# A minibinder for a sigma factor domain protein

The target was the RNA polymerase sigma factor 70 region 4 type 2 domain-containing protein from Planctomycetia.

Target sequence: MTARQIAELITSHAAVLALFARQWCADPEDAVQDAFCKLVRQSVPPGDPVAWLFRVVRTTAIDRGRVDRRRVKRETVTARPERWFAEREIDGMDAPTAVAALDALPAELREVIVARLWGGMTLEQVAAVAGCSLTTAHRRYEAGIMALRERLGVTCPK

Starting binder: MTNKELAEIIYAEWSNFGNPENVLRFAKRFADLDEDFEIDFPYDLEDMTEEEFLDYFEKILERRR

A model of the two together, with the target as the first chain:
């Protein structure tokens, strides 16, 4: 991959990947950094770098989450998700509101919502990353959307 | 990959996360620098313009080779 392509992926997806990773580990930025370092070292660039990044970040974050739980407490290093989206809205709402709504979801719904809605992946790609059937990915997506609508009221567009 | 290209990638990371410790760790990992390689900016990172960041980091990478 070219340096420009890598920089564009970081600009467009690093924050979303950190939002995705934070549900499993204390330092989601580090998991994202590791994934980009691995991406540049691939001898054959992946055909779909975004799906590849979500897959690698998920695996890395889960593995690090196991280590974090062996260390008494999470650090507060992950305490600034709003900063990751500085000066931009997420789906028509400010970043703190969006992050709070996502944090209220069950983890398995949250990962599908983040990957689909903010990561721009198809539900087929989400199913592959999450290791579930396409039918399960659809069900989780619909459940996640319903839960977000309930929490945010009727302000969400159809 | 040129030092300018590496500096641009490191800047993209900085502009997204804004975490000084994390960006330096990323720079060492991504540019394949030794763990004890010293990176010492002349200003606080938050005070640097994009141009200043790129120029300074490019010079740092030149010292590595």

All structures and effects on binding were computed predictions, not measurements.

## Binder helix 1 and its surroundings

Round 1 tried N16H/F17A/F30N. Binder Asn16 had hydrogen-bonded to the target's Ile10 backbone, Phe17 had covered target Ala14, Ala18, Glu29, Val32 and Trp84, and Phe30 had met target Ile6, Cys37 and Val40. The variant was predicted to bind worse than the start. His16 hydrogen-bonded to target Glu29, but Ala17 made no lasting contact and Asn30 kept only Cys37, so lost nonpolar packing may have outweighed the gain.

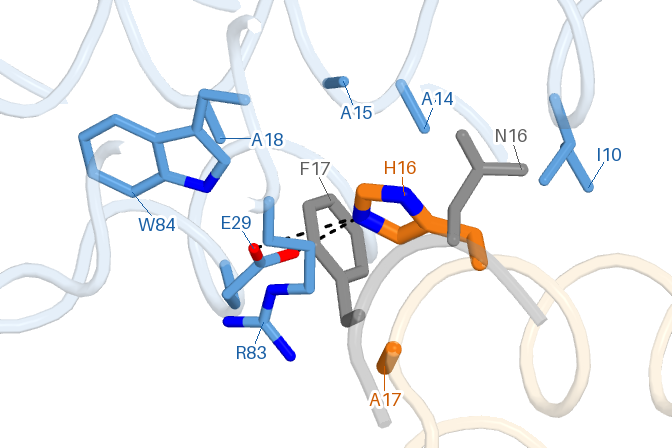
N16H/F17A near target Ala14, Ala18 and Glu29, with old side chains gray, new ones orange and target residues blue. In every panel, a dashed line is a polar contact in that particular model; the text goes by what most predictions agree on, which may be fewer bonds.

Round 2 made I9L, where isoleucine had rested against target Ala3 and Ile6. This was predicted to be highly damaging. Leucine touched target Ile6 and Ala7, a small shift that did not explain the loss.

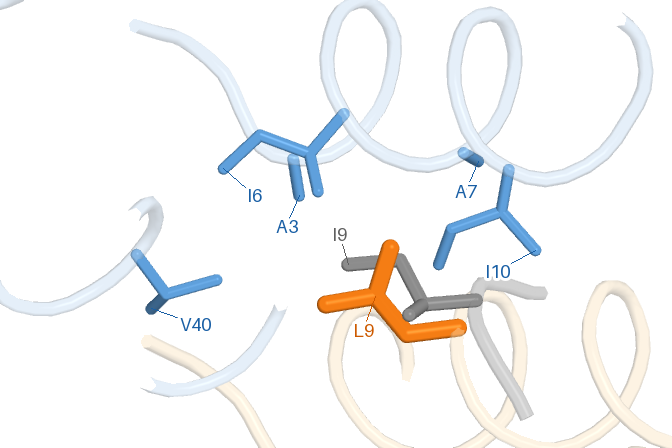
I9L beside target Ala3, Ile6 and Ala7.

Round 3 applied I9L/N16V/N22L to the start. Besides Ile9, it replaced two binder asparagines, whose side chains had hydrogen-bonded to the target's Ile10 backbone and Glu29, respectively. It was predicted to bind better and became the running best. Leu9 touched target Ala3, Ile6 and Ala7, Val16 met target Ile10, Thr11, Ala14 and Ala15, and Leu22 lay against target Glu29. Valine plausibly suited that largely nonpolar stretch, though its contribution was not isolated. I9L alone had been a poor guide to the combination.

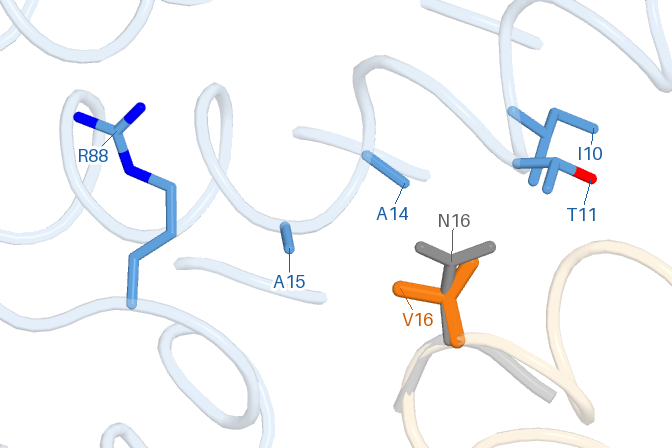
N16V among target Ile10, Thr11, Ala14 and Ala15.

Round 4 introduced E8R/L9G/F30A. Binder Glu8 had only grazed target Ala7, while Leu9 had sat around target Ile6 and Phe30 on target Cys37 and Val40. Predicted binding was far worse. Arg8 reached target Ala3, but Gly9 and Ala30 made only glancing contacts, probably leaving hydrophobic surface uncovered.

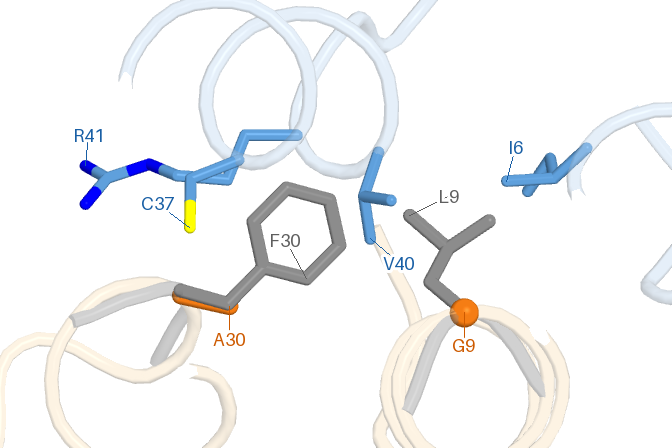
L9G/F30A near target Ile6, Cys37 and Val40, with the old binder laid onto the new pose.

## The target's acidic and alanine-rich patches

Round 5 made R29K. The binder's arginine had contacted target Asp30, Gln33 and Cys37, formed a salt bridge with Asp34, and sat near the like-charged target Arg64. The mutation was predicted to be advantageous and joined the running best. Lysine bridged both aspartates without that close approach to Arg64, suggesting a better electrostatic fit.

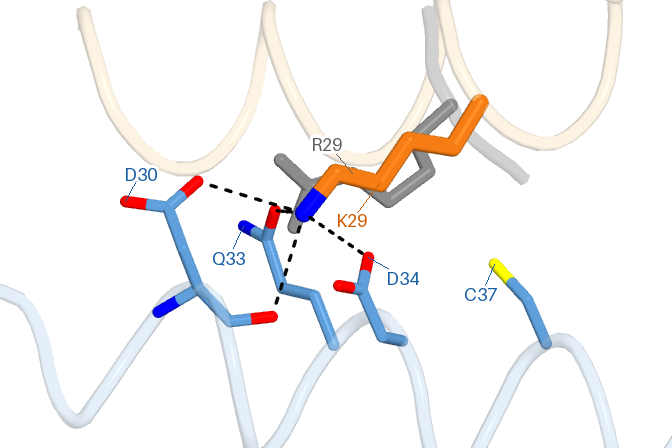
R29K facing target Asp30, Gln33, Asp34 and Cys37.

Round 6 combined F17W/R25Q/K29R. Binder Phe17 had covered the target's alanine patch (Ala14, Ala15 and Ala18), Arg25 had paired with target Asp30, and Lys29 with both aspartates. The set was predicted to bind much worse. Trp17 kept the patch, Gln25 traded the salt bridge for hydrogen bonds, and Arg29 lost target Asp34 and approached Arg64. Poorer charge pairing may have contributed.

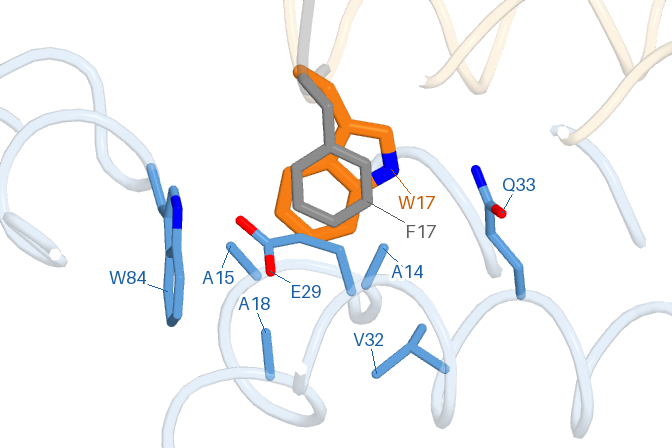
F17W against target Ala14, Ala15, Ala18 and Trp84.

Round 7 tried M1W/A12L/L22S. Binder Met1 had touched target Ala3 and Val40, Ala12 target Ala7 and Ile10, and Leu22 target Glu29 and Gln33. Together these were predicted to be strongly damaging. Trp1 spread onto target Thr2 and Ile6 and Ser22 hydrogen-bonded to target Gln33, but Leu12 lost target Ile10. Leucine may have been too bulky there, though it was never tested alone.

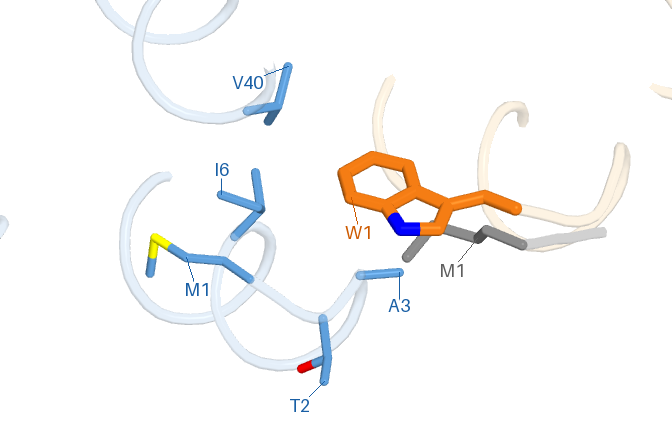
M1W near target Thr2, Ala3, Ile6 and Val40, with the old binder laid onto the new pose.

Round 8 made F17S, replacing the ring on the target's alanine patch. Binding was predicted to worsen. Serine merely brushed target Arg80, suggesting that the patch needed a large nonpolar partner.

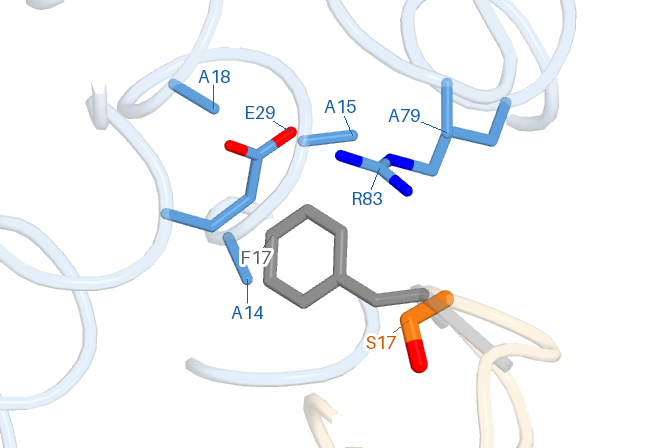
F17S near target Ala14, Ala15, Ala18 and Ala79.

Round 9 brought E5W/F17T/L22S. Binder Glu5 had leaned on target Ala3, Phe17 on the alanine patch, and Leu22 on target Glu29 and Gln33. The variant was predicted to bind far worse. Trp5 added target Thr2, Ile6 and Val40, but Thr17 left the patch and Ser22 lost target Glu29. The extra packing apparently could not make up for these losses.

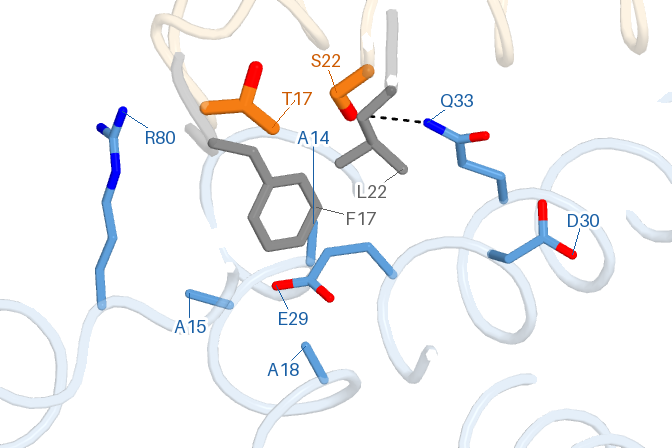
F17T/L22S near target Ala18, Glu29, Gln33 and Arg80.

## Binder helix 2

Round 10 tested L22R/F26V/K29T. Binder Leu22 had adjoined target Glu29, Phe26 had spanned target Ile10, Gln33, Phe36 and Cys37, and Lys29 had bridged the aspartates. The combination was predicted to be damaging. Arg22 formed salt bridges with target Asp27, Glu29 and Asp30, but Val26 kept only Gln33 and Thr29 reached neither aspartate, which probably cost more than was gained.

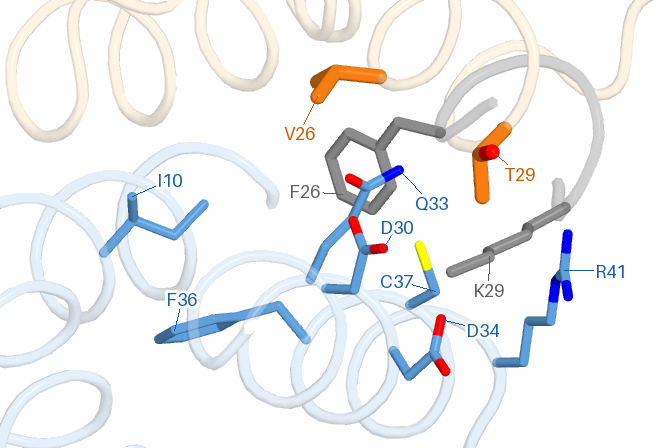
F26V/K29T opposite target Ile10, Asp30, Asp34 and Phe36.

Round 11 changed only the aspartate-bridging lysine, with K29N. It was predicted to bind worse. Asparagine retained target Cys37 and the backbone hydrogen bond to target Arg41, pointing to the lost bonds with target Asp30, Gln33 and Asp34 as the likely cause.

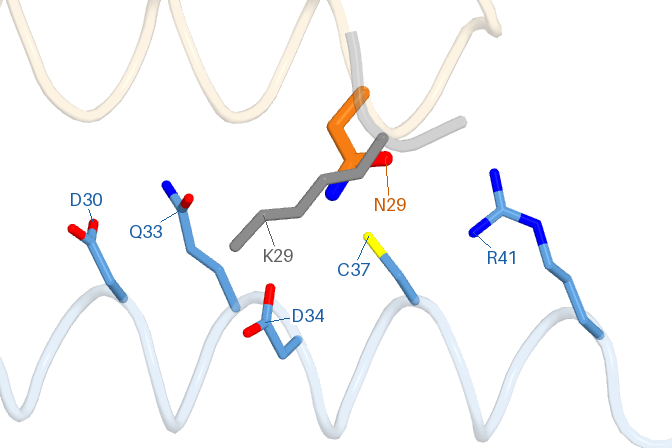
K29N beside target Asp30, Asp34, Cys37 and Arg41.

Round 12 made F30L, where the ring had lain on target Cys37 and Val40. This was predicted to be tolerated, with binding about unchanged, and the running best kept Phe30. Leucine touched only Cys37, so the ring and its Val40 contact seemed dispensable.

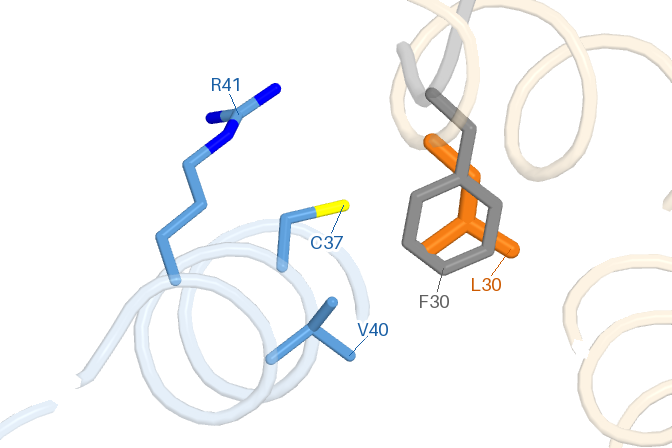
F30L near target Cys37, Val40 and Arg41.

Round 13 tried K29E at the lysine that had paired with target Asp30 and Asp34. Predicted binding fell sharply. Glutamate gained a salt bridge with target Arg41 but lost both aspartates. A negative charge near these acids was probably less favorable than a neutral side chain.

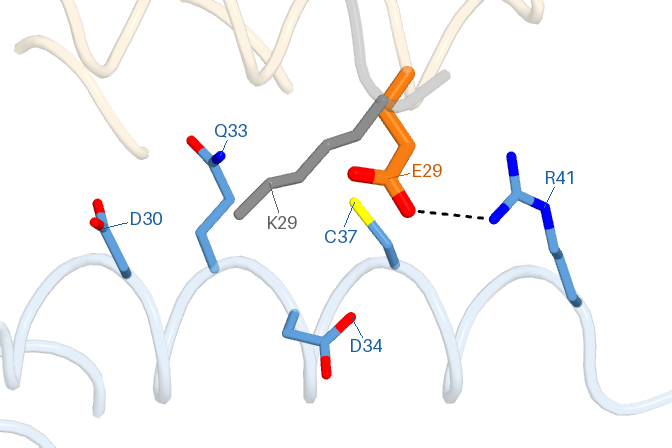
K29E near target Asp30, Asp34 and Arg41.

## Around target Glu29, Gln33 and Cys37

Round 14 combined M1S/E13T/F17I. Binder Met1 had met target Ala3 and Val40, Glu13 had hydrogen-bonded to target Gln33, and Phe17 had covered the alanine patch and target Glu29. The set was predicted to be severely damaging. The binder could not be placed reliably, so no contacts were available to explain the result.

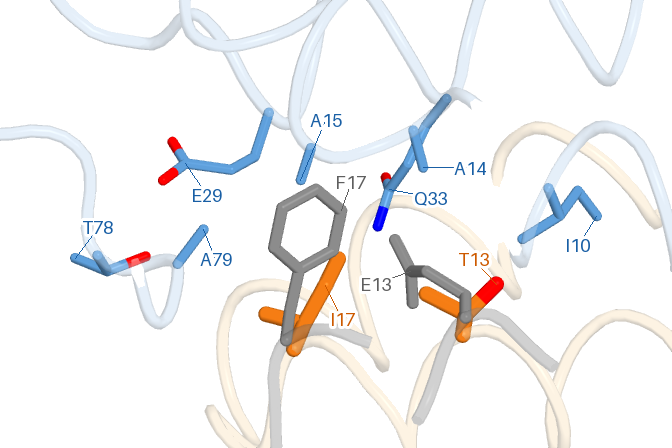
E13T/F17I near target Ala14, Glu29 and Gln33, with the variant laid onto the earlier design's pose.

Round 15 made F30H, exchanging the ring on target Cys37 and Val40. The variant was predicted to bind worse. Histidine kept both contacts yet fared less well than leucine, suggesting that hydrophobicity mattered more here than ring shape.

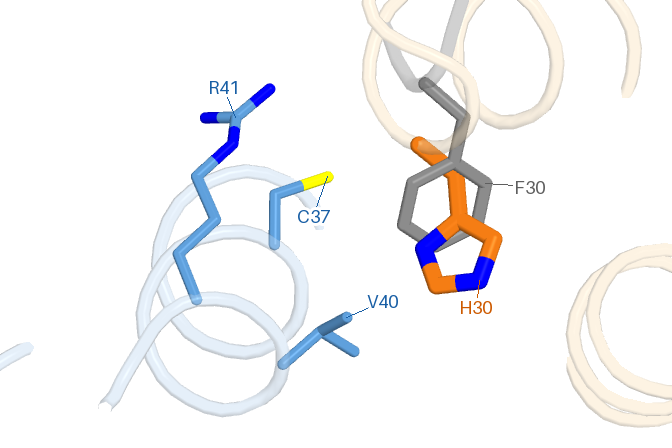
F30H against target Cys37, Val40 and Arg41.

Round 16 tested L22N, restoring the starting residue where leucine had touched target Glu29 and Gln33. The reversion was predicted to be damaging. Asparagine regained its hydrogen bond to Glu29 but no longer packed against Gln33, and binder Glu13 now sat near the like-charged target Glu29. Either effect could have favored leucine.

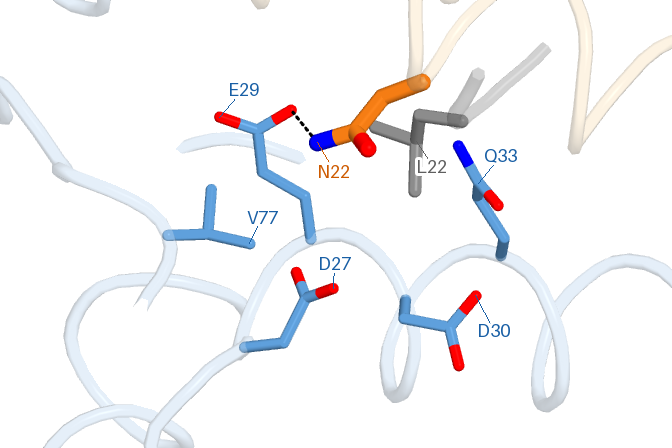
L22N beside target Glu29, Asp30 and Gln33.

## The whole interface

The best design carried I9L/N16V/N22L/R29K. It had a confidently modelled interface and was predicted to bind far better than the start.

Final binder: MTNKELAELIYAEWSVFGNPELVLRFAKKFADLDEDFEIDFPYDLEDMTEEEFLDYFEKILERRR

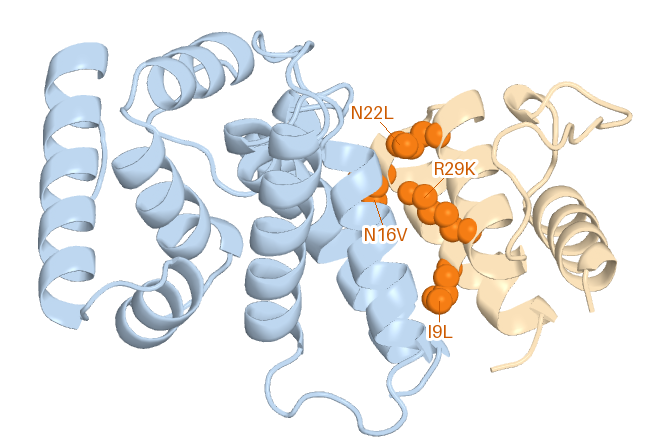
The final complex, with the target pale blue, the binder pale orange and the I9L/N16V/N22L/R29K side chains as orange spheres.

The predictions favored a nonpolar binder face with positive charge opposite the target's aspartates. Single mutations supported binder Phe17 on the alanine patch, Leu22 against target Glu29 and Gln33, Lys29 bridging target Asp30 and Asp34, and phenylalanine or leucine at position 30 on target Cys37. Support for binder Leu9, a small Ala12, Val16, Arg25 and Phe26 came only from combinations, and Leu9 alone was predicted to be very damaging.

The predictions disfavored small side chains at binder position 17, polar ones at 22 and 30, and neutral or especially acidic ones at 29. Tryptophan at position 1 or 5 added contacts but did not rescue variants that gave up packing elsewhere.